Target, a DUF7344 domain-containing protein from Natronolimnobius: MNRTDTVHILASADRQIVLDELLVRNEELAVETLSEIVAARRHKLSPESVTETMVKQAQIRLVHEHLPTLADAGIINVSWSTQTITLCDGENTTRLLETAAELDNWPPADLQEPSRRKH

Starting nanobody (VHH): QVQLQESGGGVVGPGGSLRLACAFSGRTSSRLIMAWFRQTPGEERDFVAAITWDGRTTSYGDFVEGRFTITRDNAKNTVNLQMNFLKPEDTADYYCAAVDESKMNPRSYYWGQGTQVTVSS

In silico complex, binder last:
């Protein structure tokens, strides 16, 4: 995976949130749970305050765009039968995270986690 | 089984508009998410837009930047993509797709045959 591919993957706020959550939790996540998390972080809301519409919008983008992009790049494994996701532990993930560490907006900024480069 | 047929592709100059249509038919569960994808030769399919069965929730790929609008008409079993402010980068084969909302799995999509959109001077 080259640098252009890593920059493309990181150009989405949703994909950055997905990566951050998988790294922090270091566990298998359900697509529905991840959709709720992405919706909450994009809107800077507590999980309890997120609306069904926000979750559905996040789920549609995850299922149709972001999860396939990450899976095709070898960054995640997706089980569509169980609707679960794990982070791949491999060279592509390592390269992606090294590129991410160079970005001003990594990890994704929200009300609870300021960016490493925010001043 | 769901059948999809796209129409409305063509050639247009930069800044122009096109309206794609997709007719869907067949037997399946009653709630389909309808979507548009696009593909250039040698590239992966890119997500363009999706709309829920009731039309209340829409979603767009990042590159759309407000230029496209997806709508559906369940009485006519059609979904449309209004594309405005077209750029040469929008040149691609555009595919209509459908998936059961209760089993959202990109491997279980029904796909149309595609319609070509070409943006050139």
């Amino acid at each position: 995976m080259n640098r252009t591919d890593t920059v493309h993957i990181l150009a989405s706020a949703d994909r950055q949130i997905v990566l951050d959550e998988l790294l922090v939790r270091n566990e298998e996540l359900a697509v529905e749970t991840l959709s709720e998390i992405v919706a909450a972080r994009r809107h800077k809301l507590s999980p309890e305050s997120v609306t069904e519409t926000m979750v559905k919008q996040a789920q549609i983008r995850l299922v149709h765009e972001h999860l396939p992009t990450l899976a095709d790049a070898g960054i995640i494994n997706v089980s569509w039968s169980t609707q679960t996701i794990t982070l791949c532990d491999g060279e592509n993930t390592t390269r992606l995270l090294e590129t991410a560490a160079e970005l001003d907006n990594w990890p994704p900024a929200d009300l609870q986690e300021p960016s490493r480069r925010k001043h | 089984q769901v059948q999809l047929q796209e129409s409305g592709g063509g050639v247009v100059g930069p800044g122009g508009s096109l309206r794609l249509a997709c007719a869907f038919s067949g037997r399946t569960s009653s709630r389909l998410i309808m979507a548009w994808f696009r593909q250039t030769p040698g590239e992966e399919r890119d997500f363009v837009a999706a709309i829920t069965w009731d039309g209340r929730t829409t979603s767009y790929g990042d590159f759309v930047e407000g230029r496209f609008t997806i709508t559906r008409d369940n009485a006519k079993n059609t979904v449309n993509l209004q594309m405005n402010f077209l750029k040469p980068e929008d040149t691609a084969d555009y595919y209509c797709a459908a998936v059961d909302e209760s089993k959202m799995n990109p491997r279980s999509y029904y796909w149309g045959q595609g319609t070509q959109v070409t943006v050139s001077s």

The site centres on a target helix carrying Thr53, Lys56, Gln57, Gln59, Ile60, Arg61, Val63, His64 and Glu65, with Trp80 and Gln83 nearby. The nanobody's CDR2 meets the early part of this helix, its framework residues Phe37 and Phe47 rest against target His64, and its CDR3 reaches across to target Trp80. Residues are numbered sequentially along each chain, not by an antibody scheme. All structures and binding outcomes here come from a prediction model, not from measurement.

## Thr57Val and Ser59Ala

In the starting CDR2, Thr57 lies against target Lys56 and Gln57, and Ser59 against target Ile60 and Arg61. The mutant is predicted to boost binding greatly, and both substitutions carry forward. Val57 keeps its predecessor's contacts and adds target Thr53, while Ala59 retains both partners. Each substitution removes a hydroxyl, which probably suits packing against the hydrocarbon parts of these side chains.

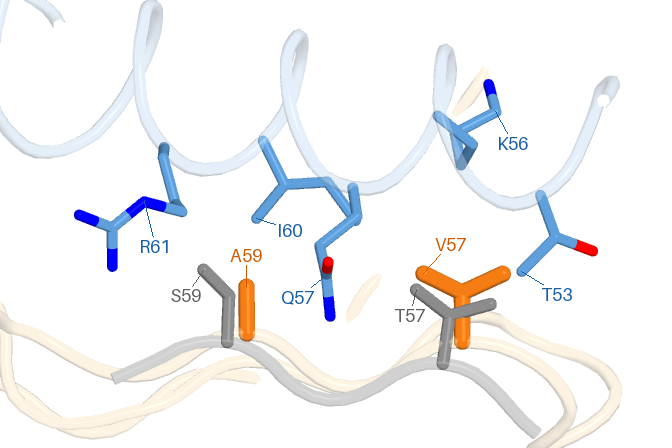
Thr57Val and Ser59Ala, with old side chains in gray and new ones in orange, beside target Thr53, Lys56, Gln57, Ile60 and Arg61 in blue. Only one of the repeated predictions is pictured each time, with dashes for its possible hydrogen bonds; the discussion ignores those that don't recur across predictions.

## Ala50Val and Val57Thr

Ala50 in CDR2 only grazes target Ile60, while Val57 covers target Thr53, Lys56 and Gln57. This mutant is much less likely to bind, by the model, and is dropped. It has no reliable pose, so crowding at position 50 and a cost from the restored hydroxyl are only possibilities.

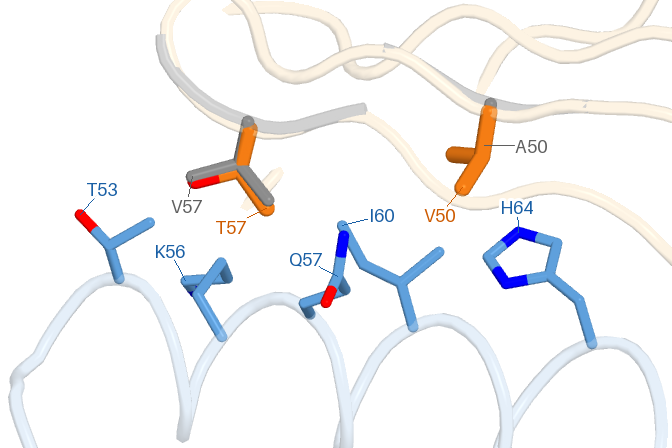
Ala50Val and Val57Thr laid onto the earlier pose, near target Thr53, Lys56, Gln57 and Ile60.

## Pro106Ile, Ser108Met and Tyr109His

In CDR3, Pro106 rests on target Trp80, Ser108 has no stable partner, and Tyr109 packs against and hydrogen bonds to target His64. The mutant is predicted to bind more tightly and becomes the best design so far.

Ile106 lies across target Gln59, Ile60 and Val63, and its backbone hydrogen bonds to target His64. Met108 takes over packing against that histidine as His109 lets go, and framework Asp62 gains a salt bridge to target Arg15. More nonpolar coverage of the helix may explain the gain, though no single substitution can be credited.

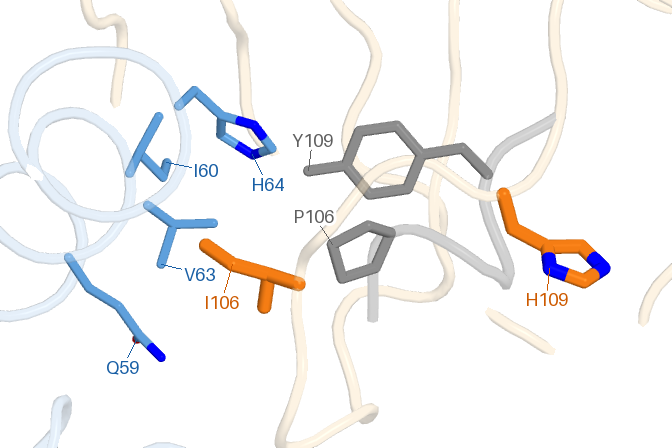
Pro106Ile and Tyr109His, with the old binder laid onto the new pose, near target Gln59, Ile60, Val63 and His64.

## Arg56Thr and Val57Ala

Arg56 in CDR2 brushes target Thr53, and Val57 sits against target Thr53, Lys56 and Gln57. The pair is predicted to weaken binding sharply and is not kept. Thr56 is as peripheral as the arginine, while Ala57 hardly reaches its three neighbours. The loss of valine's two methyl groups is a likely cause.

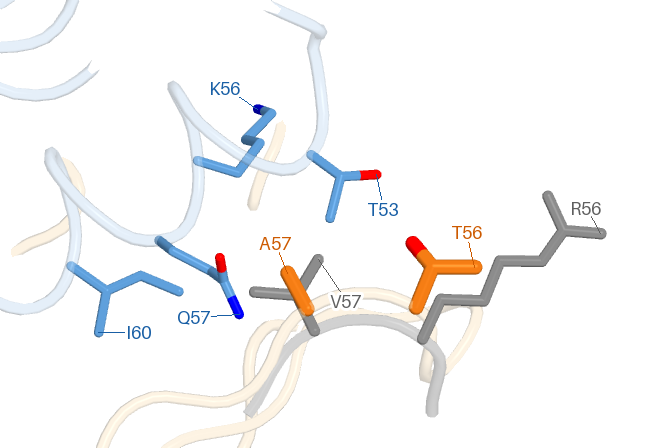
Arg56Thr and Val57Ala beside target Thr53, Lys56, Gln57 and Ile60.

## Arg56Glu and Arg107Tyr

Arg56 makes light contact with target Thr53, and Arg107 in CDR3 lies on target Trp80. The mutant heavily underperforms in silico and is set aside. Tyr107 packs against target Pro68 and Trp80, but Glu56 finds no lasting partner and binder Asp62 loses its salt bridge to target Arg15. Removing two positive charges and adding a negative one may also be unfavorable against this acidic target.

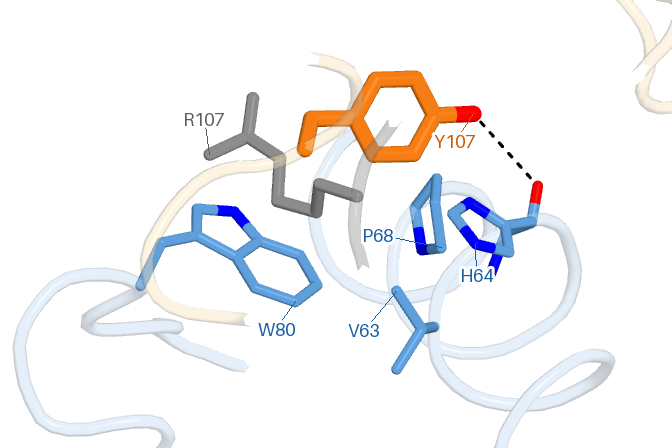
Arg107Tyr beside target Val63, His64, Pro68 and Trp80.

## Thr52Gln and Thr58Arg

In CDR2, Thr52 skims target Lys56 and Ile60, and Thr58 makes a backbone hydrogen bond to target Gln57. Predicted binding is much weaker, so both threonines stay. The nanobody adopts a different pose, with Gln52 disengaged and Arg58 hydrogen bonding to target Gln59 and leaning on target Ile60. The longer side chains may not fit the earlier arrangement.

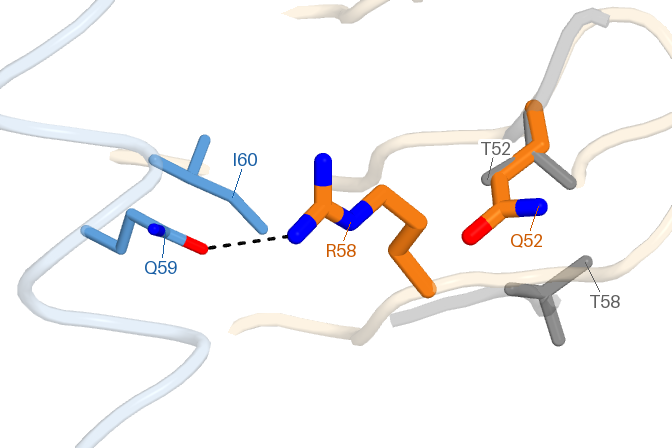
Thr52Gln and Thr58Arg, with the old binder laid onto the new pose, near target Gln59 and Ile60.

## Asn105Ala and Arg107His

Asn105 in CDR3 touches and hydrogen bonds to target Gln83, while Arg107 rests on target Trp80. These substitutions are predicted to diminish binding and are dropped. Ala105 makes a backbone hydrogen bond to target His64, His107 scarcely meets the tryptophan, and binder Ile106 shifts from target Gln59 and Ile60 toward Trp80. The loop seems to lose some of its hold on the helix.

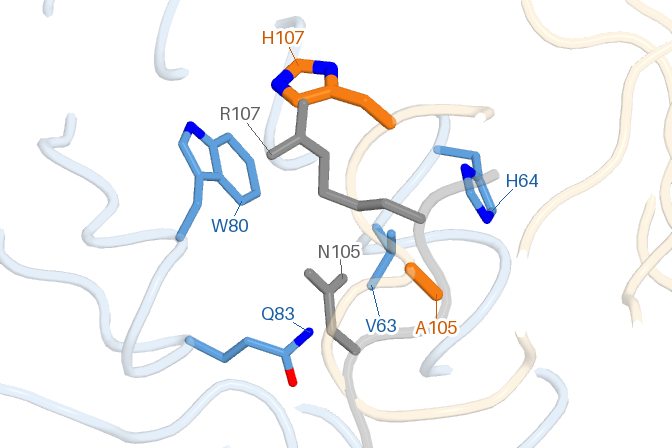
Asn105Ala and Arg107His beside target Val63, His64, Trp80 and Gln83.

## Ala59Val and Arg107Tyr

Ala59 sits against target Ile60, and Arg107 against target Trp80. The mutant is predicted to bind far more weakly and is discarded. Val59 touches target Gln57, Ile60 and Arg61, but Tyr107 disengages, binder Phe47 loses target Ile60, and Val57 loses target Thr53. Extra bulk at position 59 may push neighbouring residues off the helix.

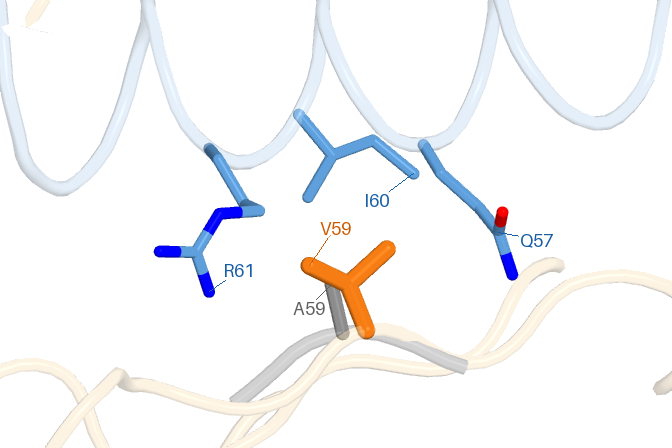
Ala59Val beside target Gln57, Ile60 and Arg61.

## Ala50Leu and Arg107Asn

Ala50 is just within reach of target Ile60, and Arg107 leans on target Trp80. By the model, this mutant is far less likely to bind, and it is not kept. No dependable pose emerges. As with Ala50Val, space at position 50 may be limiting, but neither substitution is tested alone.

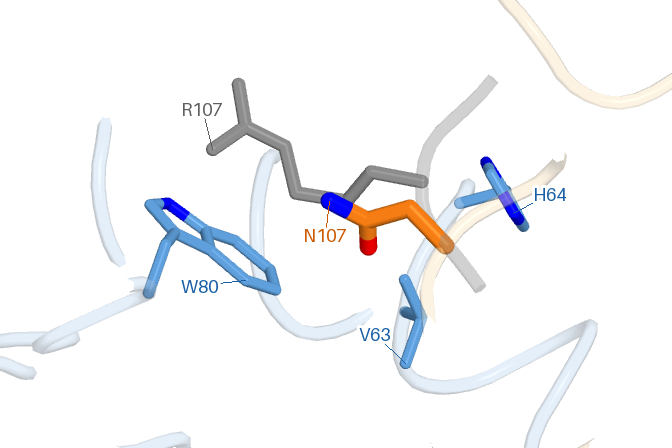
Arg107Asn beside target Val63, His64 and Trp80.

## Ile106Leu and Arg107Thr

Ile106 spans target Gln59, Ile60 and Val63, while Arg107 covers target Trp80. The mutant underperforms in silico and is dropped. Leu106 keeps the backbone hydrogen bond to target His64 but packs only against target Gln59, and Thr107 makes just glancing contacts. Thinner packing at both positions is a plausible reason.

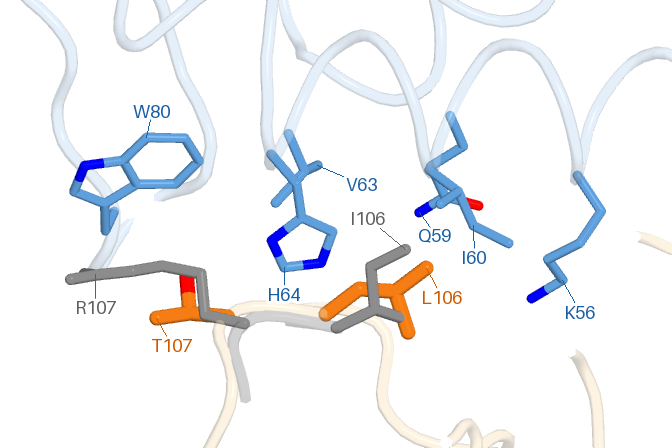
Ile106Leu and Arg107Thr beside target Gln59, Ile60, Val63, His64 and Trp80.

## Met104Ile and Ile106Arg

Met104 in CDR3 only brushes target Gln59 and Gln83. Ile106 packs against target Gln59, Ile60 and Val63, with a backbone hydrogen bond to target His64. The pair is predicted to strengthen binding, making this the best design so far.

Ile104 now covers target Lys56, Gln59 and Ile60, while Arg106 lies against target Gln83. Binder Glu101 gains a salt bridge to target Lys56, and Asn105 moves onto target Val31. The job of placing a nonpolar side chain on the helix appears to pass from position 106 to 104.

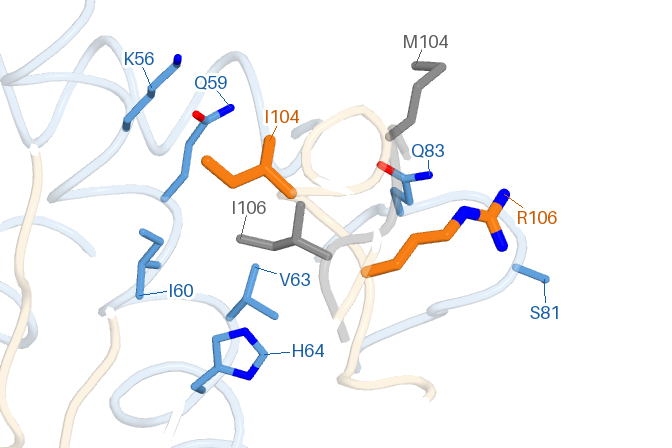
Met104Ile and Ile106Arg beside target Lys56, Gln59, Ile60 and Gln83.

## Arg106Pro, Arg107Tyr and Met108Glu

Arg106, Arg107 and Met108 rest on target Gln83, Trp80 and His64, respectively. The mutant is predicted to bind more weakly and is set aside. Pro106 and Tyr107 both meet target Trp80, but Glu108 has no stable contact, Ile104 leaves target Lys56 and Ile60, and Glu101 loses its salt bridge. Packing around the tryptophan apparently does not repay these losses on the helix.

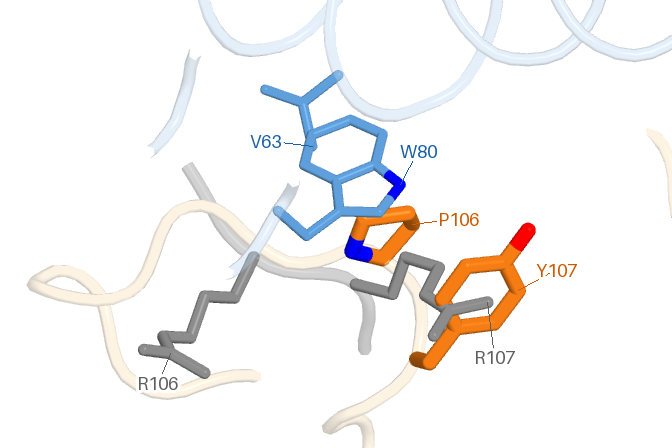
Arg106Pro and Arg107Tyr, with the old binder laid onto the new pose, near target Val63 and Trp80.

## Val57Asn and Ile104Phe

Val57 contacts target Thr53, Lys56 and Gln57, and Ile104 contacts target Lys56, Gln59 and Ile60. The substitutions are predicted to diminish binding severely and are dropped. The model cannot place this mutant with confidence. A polar amide and a bulky ring may be poor replacements for compact aliphatic groups, but there are no contacts to confirm it.

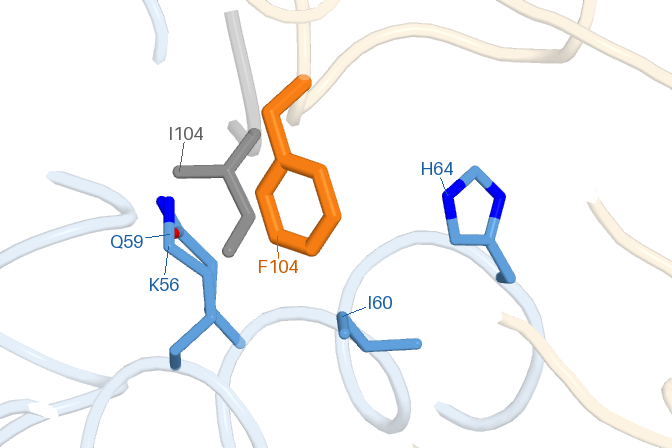
Ile104Phe beside target Lys56, Gln59, Ile60 and His64.

## Ile104Val, Arg107Glu and Met108Phe

Ile104 lies across target Lys56, Gln59 and Ile60, with Arg107 on target Trp80 and Met108 on target His64. In silico, the mutant falls far below the best design so far. Val104, one carbon shorter, retains only target Gln59, and Glu107 disengages, although Phe108 still meets the histidine. Binder Asn105 also loses target Val31 and its hydrogen bond to target Gln59, suggesting a more loosely seated CDR3.

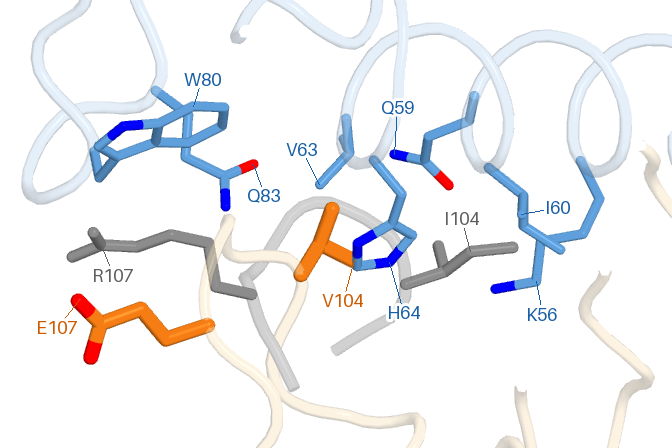
Ile104Val and Arg107Glu beside target Lys56, Gln59, Ile60 and Trp80.

## Arg106Gln and Arg107Glu

Arg106 touches target Gln83, and Arg107 touches target Trp80. Predicted binding is essentially unchanged, and the arginines stay. Gln106 makes only faint contacts, while Glu107 still lies on the tryptophan. Neither positive charge seems essential when Ile104 and Met108 are in place.

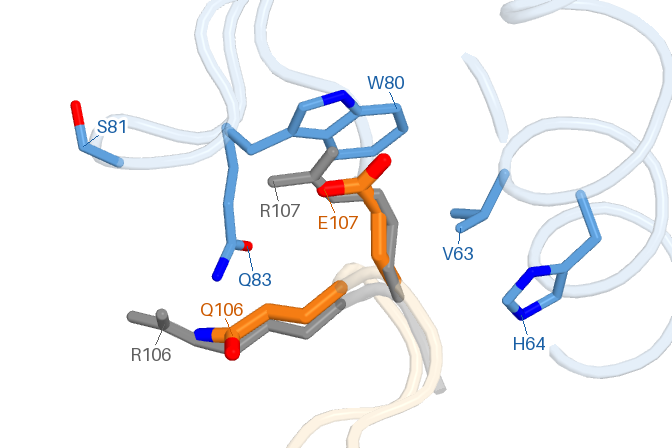
Arg106Gln and Arg107Glu beside target Val63, His64, Trp80 and Gln83.

## Arg56Asn, Arg106Tyr and Arg107Thr

Arg56 grazes target Thr53, while Arg106 and Arg107 meet target Gln83 and Trp80. The model rates this mutant much less likely to bind, and it is discarded. Tyr106 settles against target Val63, Pro68 and Trp80, but Asn56 and Thr107 lack steady partners and Glu101 loses its salt bridge. The ring may draw CDR3 out of position, or Arg56 may matter more than its light contact suggests.

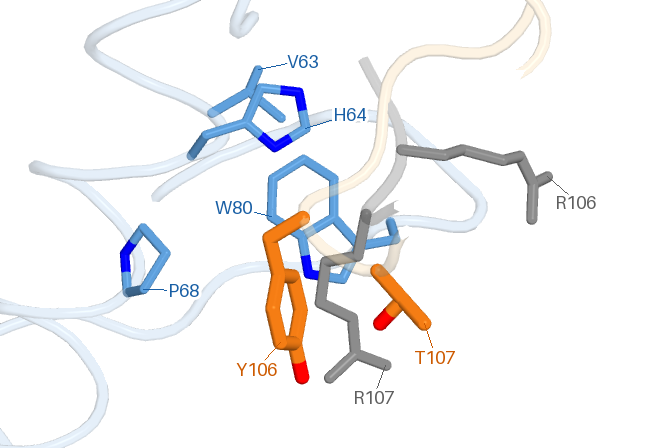
Arg106Tyr and Arg107Thr, with the old binder laid onto the new pose, near target Val63, Pro68 and Trp80.

## Arg106Phe and Met108Ser

Arg106 lies against target Gln83, and Met108 against target His64. The pair is predicted to weaken binding and is not kept. Phe106 reaches a nonpolar patch of target Val63, Leu67, Val78 and Trp80. However, Ser108 makes no lasting contact, and binder Phe47 and Ile104 both lose target Ile60, which probably outweighs the new packing.

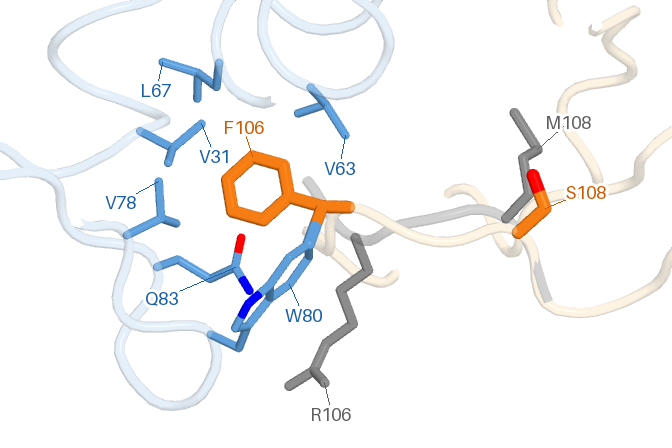
Arg106Phe and Met108Ser, with the old binder laid onto the new pose, near target Val63, Leu67, Val78 and Trp80.

## Ala59Glu, Arg107Ile and Met108Glu

Ala59 fits against target Ile60 and Arg61, Arg107 against target Trp80, and Met108 against target His64. The mutant is predicted to bind much more weakly and is dropped. Glu59 forms a salt bridge to target Arg61 and Ile107 keeps the tryptophan, but Glu108 disengages and binder Thr58 loses its backbone hydrogen bond. The new charge pair seems too little to offset a poorer fit.

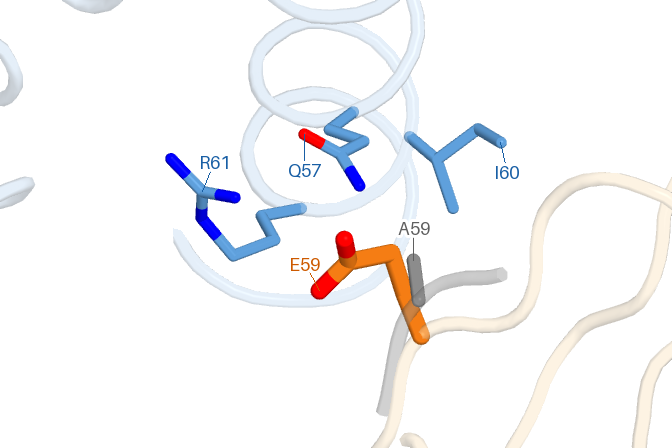
Ala59Glu beside target Gln57, Ile60 and Arg61.

## Val57Thr, Ala59Val and Met108Leu

Val57 covers target Thr53, Lys56 and Gln57, Ala59 meets target Ile60 and Arg61, and Met108 meets target His64. This mutant greatly underperforms in silico and is set aside. Thr57 keeps only target Gln57, which Val59 now also touches, while Leu108 stays on the histidine. Framework Glu44 comes up against the like-charged target Asp72. Lost packing at position 57 and charge repulsion may both contribute.

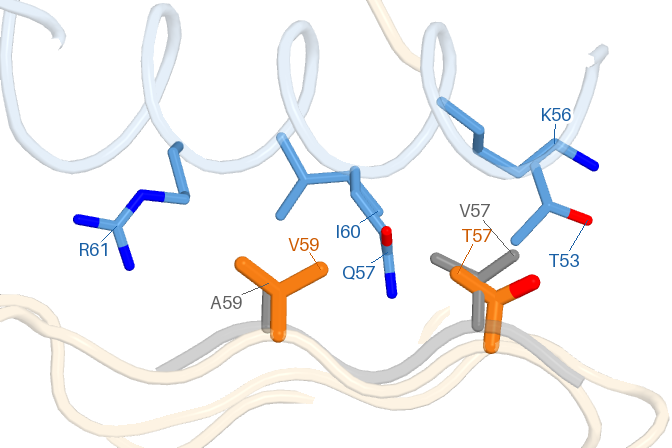
Val57Thr and Ala59Val beside target Thr53, Lys56, Gln57, Ile60 and Arg61.

## The resulting design

The overall best design carries Thr57Val, Ser59Ala, Met104Ile, Pro106Arg, Ser108Met and Tyr109His. It is predicted to bind far more tightly than the starting nanobody, with a confidently modelled interface.

Final sequence: QVQLQESGGGVVGPGGSLRLACAFSGRTSSRLIMAWFRQTPGEERDFVAAITWDGRVTAYGDFVEGRFTITRDNAKNTVNLQMNFLKPEDTADYYCAAVDESKINRRMHYWGQGTQVTVSS

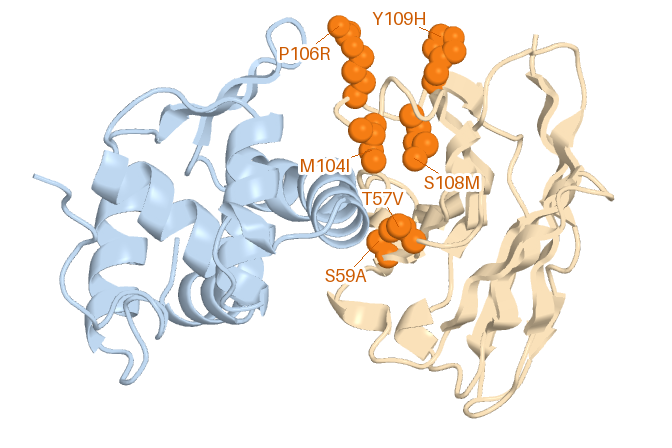
The final complex, with the target in pale blue, the binder in pale orange and side chains that differ from the start as orange spheres.

## What the target wants from a binder

The predictions favor close nonpolar packing along the target helix from Thr53 to His64. In CDR2 this means valine at 57 and a small alanine at 59, flanking the backbone hydrogen bond from Thr58. In CDR3 it means an isoleucine on target Gln59 and Ile60, supplied in the best design by position 104, and methionine at 108 against target His64. Binder Phe37 and Phe47 extend this surface. Around it, binder Asp62 pairs with target Arg15 and Arg61, Glu101 pairs with target Lys56, and Asn105 hydrogen bonds to target Gln59. Positions 106 and 107 accept long polar side chains, either two arginines or glutamine and glutamate.

The predictions disfavor mutants with larger residues at binder positions 50 or 59, a polar or smaller residue at 57, long side chains at 52 and 58, or replacements for Arg56, Ile104 or Met108. Aromatic rings at 106 or 107 can add contacts near target Trp80, but those mutants give up contacts on the helix. Every mutant combines substitutions, so these preferences for individual positions remain inferences.